# Reading a nanobody interface one side chain at a time

An arginine projects from a helix of the target, a substrate-binding domain-containing protein from an unclassified Variovorax, and two loops of a nanobody gather around it. All structures here are computed, and each gain or loss in binding is a prediction that no measurement has confirmed.

Target sequence: MTTTIRGISSMASRTLLADLVEAFSKRSGVPVSFVSVGGVDAARRIDEGERFDLAVLDSKAIDKLIANGKLDGSGKADLFRSDVGVAVRVGAGQPNIATAEALRSAVLGADRIGYSTGPSGVELMALFEHWGIAAEVKGRLVQASPGVPVGTLLVSGAATLGFQQMSEMIGIQGIQLIGPMPPEARITTVFSAAPLAGGQQPAAVGDLIRFLASADATDAKRRHGMAAV

Starting nanobody: QVQLQESGGGLVQPGGSLRLSCAASGTDFSIYFMGWYRQAPGKERELVASIYGDDPLAYAESVEGRFTISRDNVKNTLYLQMNSLKPEDTAMYYCRDFFEESWGQGTQVTVSS

A model of the two together, with the target as the first chain:
């Protein structure tokens, strides 16, 4: 007598959630299914009334949907965080990214700079403005389409230096993820869960959210390029 | 909080080898996403190698083919095997945990005849 929990999430958390829901379902006997799409798309679908039991999105999108009455704020939990990483194609020269100055120089020297449409891409552009290099690199920017990994641009050669949340680059064949941005230029997204308002399975959804936030989930988060919060 | 302690540095002749260790303590979780960095006198700190789980991700061009990053999940220890050492490899070497944003204190490697 169990009804499948239906969730919606951003692409950044897709593979992590797949592993975690498998583990949860195995221990609890409760089946869970997530639909993962671009984060802007996910937020829009919830805001337009599409039915799910919970959402897992960046924390700011969750807060906005709570404020709009679409998600239940009393059930909100921060789950994990993802940092923006820097990658190149396998076989390409690897710039030094150990300091903000080194990374700034690497960006200035790059032929084509790949980035995403999500909040991490917005923060990256703000960083380039802060560094005073935005005008200089403008003609070299290559933005991945929504839901498309920046690693795809690197493999094809459309970009030579790529920036995206590390969770979306780990496991892509043909790229080398060098590491996260230097501490002075760190770009971090916190991901949160919240039940949809008026849901029909509050106890089961609460159990799932508690598991996703628990210490038992930490190793899976790390395997998927995320840190616990 | 994870605490990182490097060891294994020292004085070595050109062409020699050293194995650096970075022992992690103060956490219940395995080290996972890690890097070795180095800083030579008068130079910027640079990333030497990075690893994700047991999979090396990247090596600096200057060390590729000579250095190998690895970890021992049981001992919760990161390694850097450095072969065919050159005077240019002289530096203070540091490990960094990318998830916990923690650094070790460093271990000196000096390559000279």
């Amino acid at each position: 007598m169990t009804t499948t929990i239906r969730g919606i999430s951003s692409m950044a958390s897709r593979t992590l959630l797949a592993d975690l829901v498998e583990a949860f379902s195995k221990r609890s006997g409760v089946p869970v299914s997530f639909v993962s799409v671009g984060g802007v798309d996910a937020a829009r679908r919830i805001d337009e009334g599409e039915r799910f039991d919970l959402a897992v999105l960046d924390s700011k999108a969750i807060d906005k949907l709570i404020a709009n009455g679409k998600l239940d704020g009393s059930g909100k939990a921060d789950l994990f965080r993802s940092d923006v990483g820097v990658a190149v194609r396998v076989g390409a020269g690897q710039p030094n990214i150990a300091t903000a100055e080194a990374l700034r120089s690497a960006v200035l020297g790059a032929d084509r700079i790949g980035y995403s449409t999500g909040p991490s891409g917005v923060e990256l552009m703000a960083l380039f403005e802060h560094w005073g290099i935005a005008a200089e690199v403008k003609g070299r920017l290559v933005q991945a389409s929504p839901g498309v990994p920046v690693g795809t641009l690197l493999v094809s050669g459309a970009a030579t230096l790529g920036f995206q949340q590390m969770s979306e680059m780990i496991g892509i064949q043909g790229i080398q993820l060098i590491g996260p941005m230097p501490p002075e230029a760190r770009i971090t997204t916190v991901f949160s869960a919240a039940p949809l308002a008026g849901g029909q399975q509050p106890a089961a959804v609460g159990d799932l959210i508690r598991f996703l936030a628990s210490a038992d989930a930490t190793d899976a988060k790390r395997r998927h390029g995320m840190a616990a919060v | 909080q994870v605490q990182l302690q490097e060891s294994g540095g020292g004085l070595v002749q050109p062409g020699g080898s050293l194995r650096l260790s970075c022992a992690a303590s103060g956490t219940d979780f395995s080290i996972y996403f890690m890097g070795w960095y180095r800083q030579a006198p008068g130079k910027e700190r640079e990333l030497v190698a990075s690893i994700y789980g047991d999979d090396p991700l990247a090596y600096a061009e200057s060390v590729e083919g000579r250095f190998t990053i690895s970890r021992d999940n049981v001992k919760n220890t990161l390694y850097l095997q450095m072969n065919s050492l050159k005077p240019e490899d002289t530096a203070m070497y540091y490990c960094r945990d990318f998830f916990e944003e923690s650094w070790g204190q460093g271990t000196q490697v000096t390559v000279s005849s």

Numbering is sequential along each chain, with no antibody scheme applied. The arginine is target Arg222, and the loops are the binder's CDR1 and CDR3. Each candidate mutates the incumbent, the best binder so far, and its mutations carry forward only if it takes over.

## The charged contacts and their neighbours

The first candidate, Glu101Asp, shortens a CDR3 residue that lies against target Arg186 and forms a salt bridge with it. Predicted binding is stronger, and this becomes the incumbent. Aspartate keeps the bridge while the pose shifts: binder Glu44 moves away from a like charge on the target, and binder Tyr37 gains a hydrogen bond to the target's Ile178 backbone. The benefit may come from this repositioning.

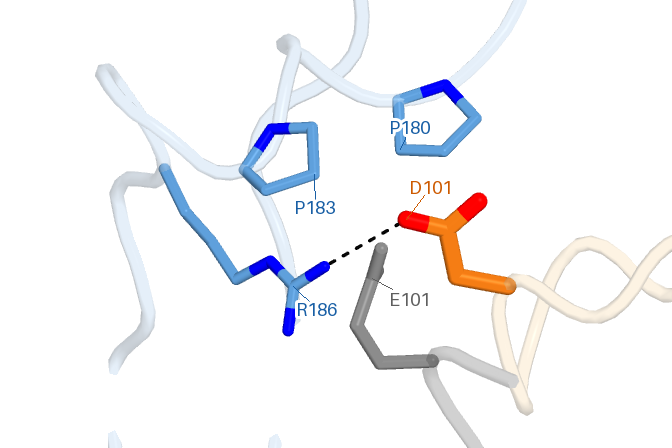
Glu101Asp beside target Pro180, Pro183 and Arg186, with the old side chain gray, the new one orange and target residues blue. Each close-up shows one of several predicted models, with close polar atoms joined by dashes; a bond that most other predictions lack is treated as absent in the text.

Ser30Tyr and Glu100Tyr come together. The serine's backbone hydrogen-bonds to target Asp219 and Arg222, while the glutamate makes a salt bridge with Arg222. Predicted binding is far weaker. The binder cannot be placed reliably, so the lost charge and added bulk are only suspects.

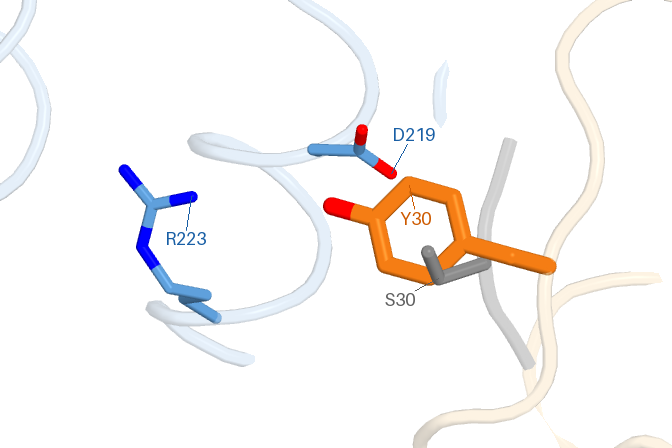
Ser30Tyr, laid onto the earlier pose, near target Asp219 and Arg223.

Ile31Phe enlarges a CDR1 residue that only grazes target Arg222. The result is weaker predicted binding. The ring finds no lasting partner, and binder Phe29 and Ser30 lose contacts with the helix, suggesting that it unsettles the loop.

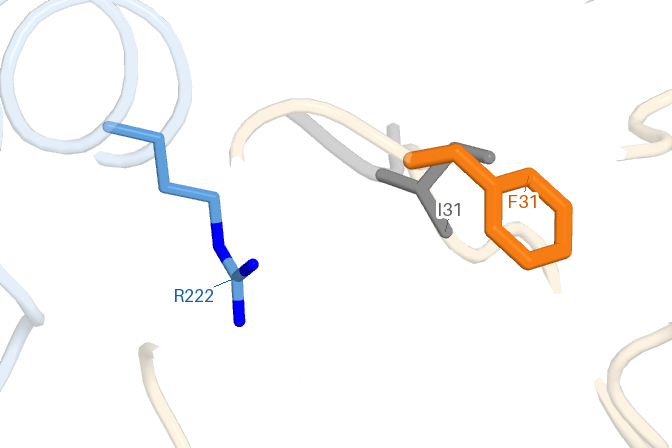
Ile31Phe near target Arg222.

## The hydrophobic patch and the helix

Phe33Leu and Phe99Leu replace two rings. In CDR1, Phe33 rests on target Met166, Ile170 and Leu177. In CDR3, Phe99 meets target Arg222, Gly225, Met226 and Ala227, and its backbone hydrogen-bonds to Arg81. Predicted binding is far stronger, and both leucines carry forward. They keep all those partners except Ala227, while binder Phe98 gains target Leu177 and binder Tyr52 rearranges its contacts. Smaller hydrophobic groups may let the surfaces settle together, but neither mutation can be credited alone.

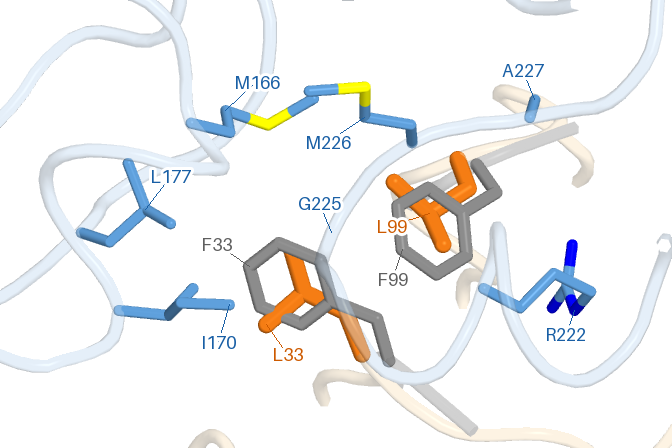
Phe33Leu and Phe99Leu among target Met166, Ile170, Leu177, Arg222 and Met226.

Phe29Leu with Tyr32Phe alters the CDR1 face against the helix. Phe29 touches target Thr218 and Arg222; Tyr32 lies along target Arg222 and Arg223 and hydrogen-bonds to Asp219. Binding is predicted to be far weaker. Both replacements keep their packing partners, but the hydrogen bond disappears with the hydroxyl. That loss, the smaller side chain at 29, or both could be responsible.

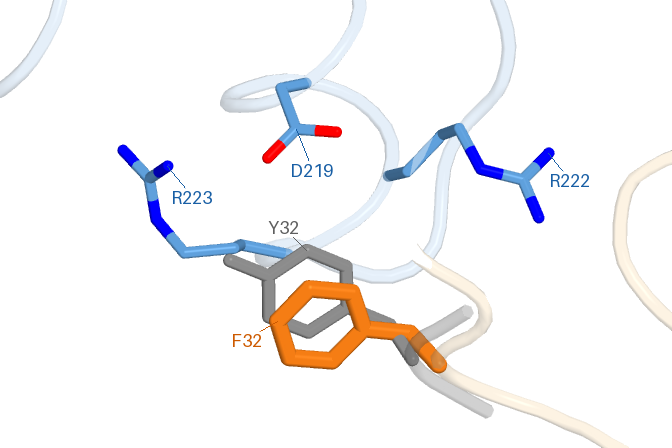
Tyr32Phe beside target Asp219, Arg222 and Arg223.

## Around the rim

In CDR2, Ala58Asn replaces a methyl group resting on target Gln176. Predicted binding weakens. Asparagine retains that contact and adds a hydrogen bond to the target's Ile175 backbone, so the contacts do not explain the result. Perhaps the bond fails to repay the cost of stripping water from the amide.

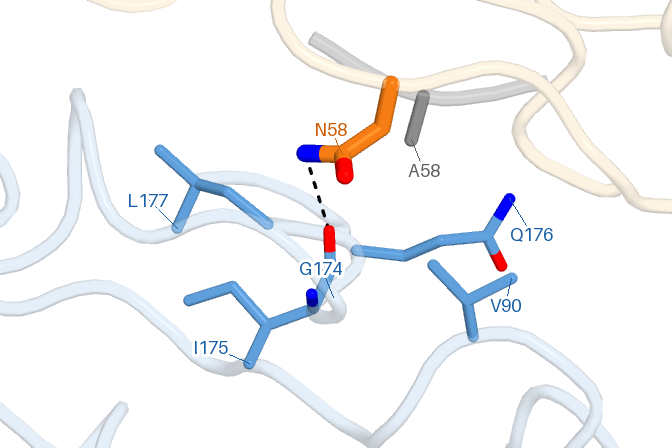
Ala58Asn near target Val90, Ile175, Gln176 and Leu177.

Asp101Ser removes a carboxylate that pairs with target Arg186, from a residue now also touching Pro180. This candidate has far weaker predicted binding. Serine merely brushes the arginine, which points to the salt bridge as this position's main contribution.

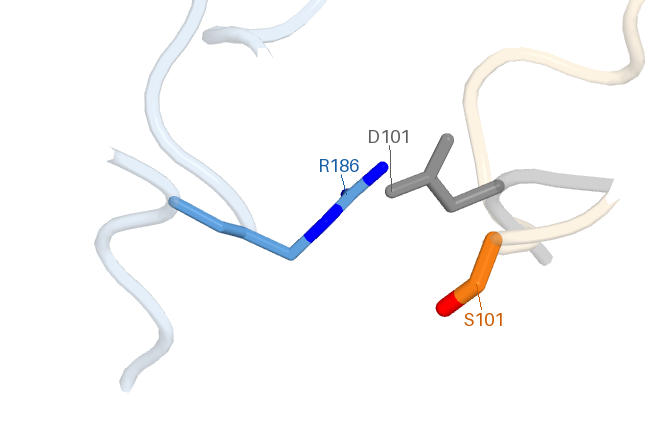
Asp101Ser beside target Arg186, with the old binder laid onto the new pose.

Phe29Tyr adds a hydroxyl to the ring lying against target Thr218 and Arg222. Predicted binding is essentially unchanged, and the incumbent stays. Tyrosine has the same partners, so the ring probably does the work.

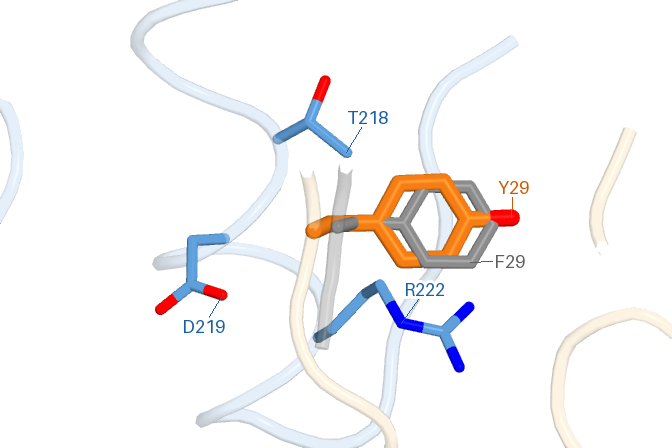
Phe29Tyr beside target Thr218, Asp219 and Arg222.

## The core of the site

Ser30Arg accompanies Leu33Met. The serine bonds through its backbone to target Asp219 and Arg222, and the leucine spans target Met166, Ile170 and Leu177. Predicted binding comes out weaker. Arginine preserves the backbone bonds, but methionine touches only Met166. Poorer coverage of the patch is a plausible cause, although extra positive charge near the target's arginines may also matter.

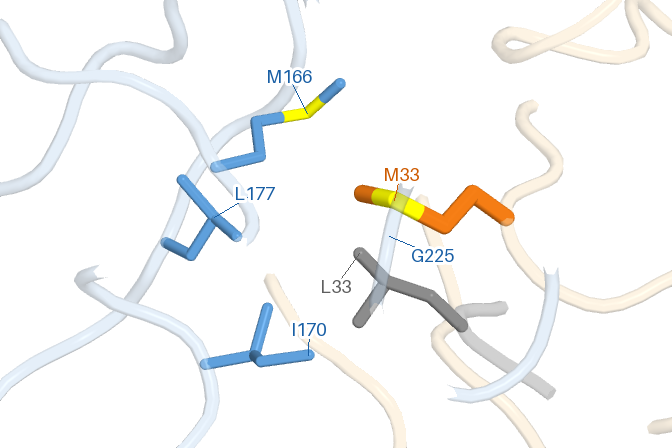
Leu33Met among target Met166, Ile170, Leu177 and Gly225.

Asp97Asn swaps acid for amide at a CDR3 residue that forms a salt bridge with target Arg222. Predicted binding is far weaker, and no trustworthy arrangement of the complex emerges. Because the two side chains are nearly the same size, the missing charge is the likely cause.

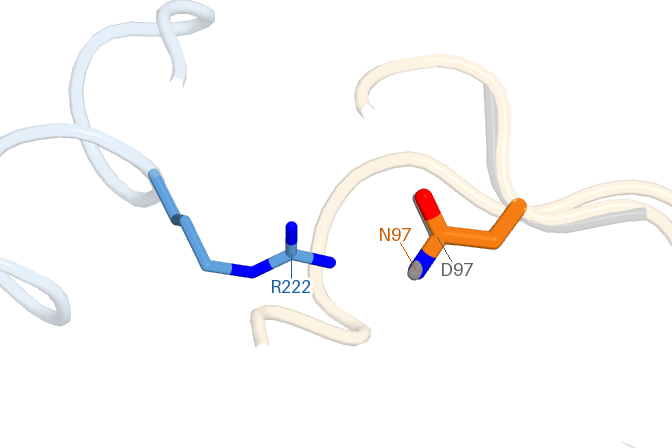
Asp97Asn, laid onto the earlier pose, beside target Arg222.

Tyr32Leu replaces the tyrosine that lies along target Arg222 and Arg223 and bonds to Asp219. The prediction is weaker binding. Leucine still touches both arginines, but the hydrogen bond goes, as does binder Tyr52's packing against Arg223. A flat ring with a hydroxyl probably suits this mix of arginines and acid better than an aliphatic group.

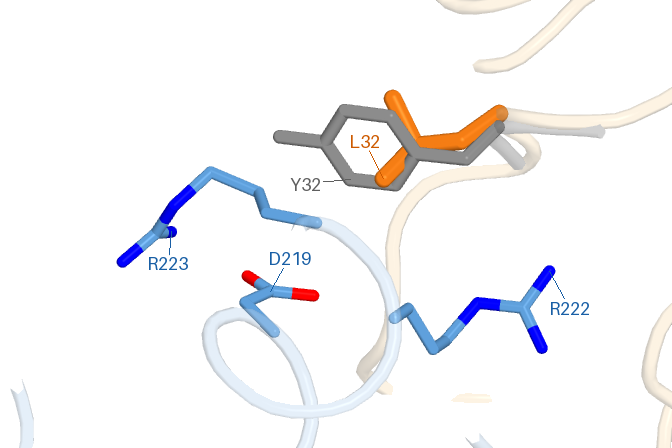
Tyr32Leu beside target Asp219, Arg222 and Arg223.

## Along CDR3 and CDR2

Asp101Glu restores the original acid where aspartate touches target Pro180 and pairs with Arg186. Predicted binding is weaker, in agreement with the first candidate. Glutamate keeps the salt bridge but lies against Pro183 instead of Pro180. Taken with the serine result, this suggests that both charge and short reach matter.

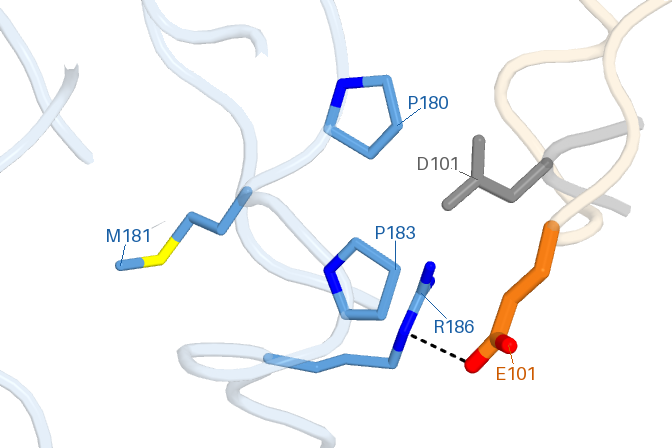
Asp101Glu near target Pro180, Met181, Pro183 and Arg186.

Leu99Val shortens the residue that meets target Arg222, Gly225 and Met226 and bonds through its backbone to Arg81. Weaker predicted binding follows. Valine keeps the packing partners and adds Ala227, yet loses the Arg81 bond. Branching close to the main chain may disturb the geometry that both leucine and phenylalanine allow.

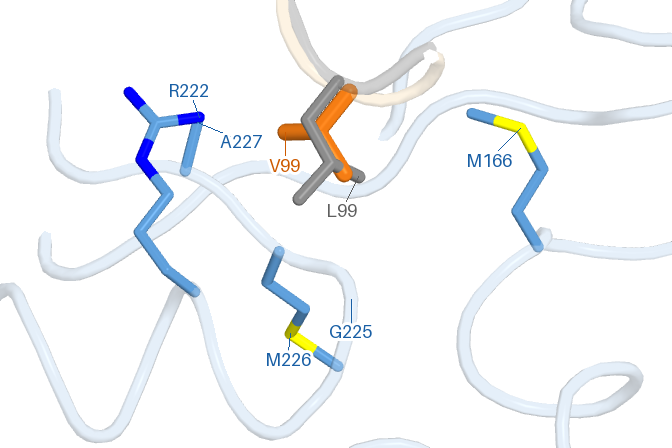
Leu99Val among target Met166, Arg222, Gly225, Met226 and Ala227.

Phe98Tyr with Leu99Pro changes that same leucine and its neighbour, whose ring covers target Met166 and Leu177 through Pro180. The pair makes predicted binding far weaker. Tyrosine gains a hydrogen bond to the target's Ile178 backbone but loses Leu177, while proline loses Arg222 and the Arg81 bond. Proline's constrained backbone, which lacks an amide hydrogen, is a reasonable suspect, though its effect is not isolated.

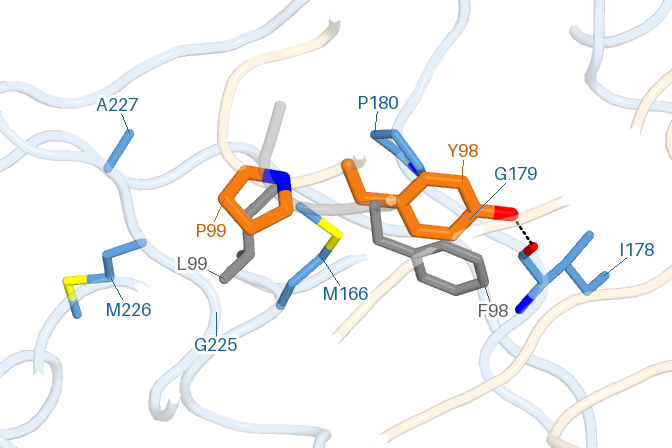
Phe98Tyr and Leu99Pro near target Met166, Ile178, Pro180, Gly225 and Met226.

Tyr52His changes a CDR2 ring that touches target Ile170 and Arg223 and hydrogen-bonds to the latter's backbone. Predicted binding is stronger, making this the incumbent. Histidine preserves those contacts, and binder Ser30 gains a further hydrogen bond to target Asp219. The smaller ring may let neighbouring CDR1 adjust against the helix.

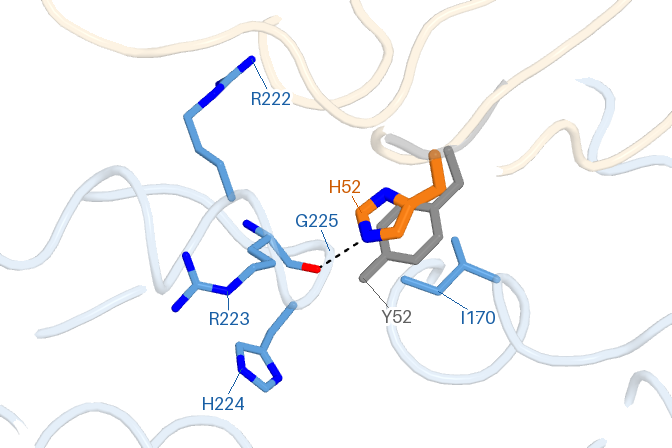
Tyr52His beside target Ile170, Arg222, Arg223, His224 and Gly225.

## The whole interface

The best design overall carries Phe33Leu, Tyr52His, Phe99Leu and Glu101Asp, and its predicted binding is far stronger than that of the starting nanobody.

Final sequence: QVQLQESGGGLVQPGGSLRLSCAASGTDFSIYLMGWYRQAPGKERELVASIHGDDPLAYAESVEGRFTISRDNVKNTLYLQMNSLKPEDTAMYYCRDFLEDSWGQGTQVTVSS

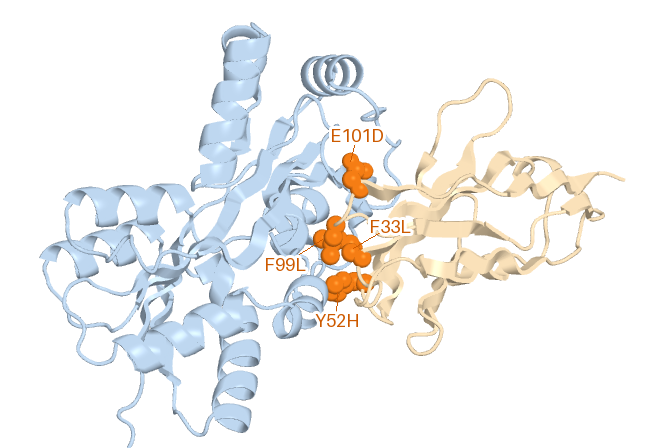
The final complex, with the target pale blue, the binder pale orange and side chains that differ from the start as orange spheres.

The predictions favor a binder that meets this target's arginines with acids: Asp97 and Glu100 facing target Arg222, and the short Asp101 facing target Arg186. The evidence is clearest at binder positions 97 and 101, since Glu100 is never changed alone.

Against the helix, they favor phenylalanine or tyrosine at binder position 29, tyrosine at 32 and the compact histidine ring at 52. Hydrophobic contact comes from binder Leu33 and Phe98 around target Met166 and Leu177, and from binder Leu99, whose backbone also bonds to target Arg81.

They disfavor neutralizing those acids, placing a bulky ring at binder position 31, putting asparagine at 58, or constraining the backbone at 99. An extra hydrogen bond does not by itself ensure stronger predicted binding; on this target, the gains come from smaller side chains that keep the main interactions intact.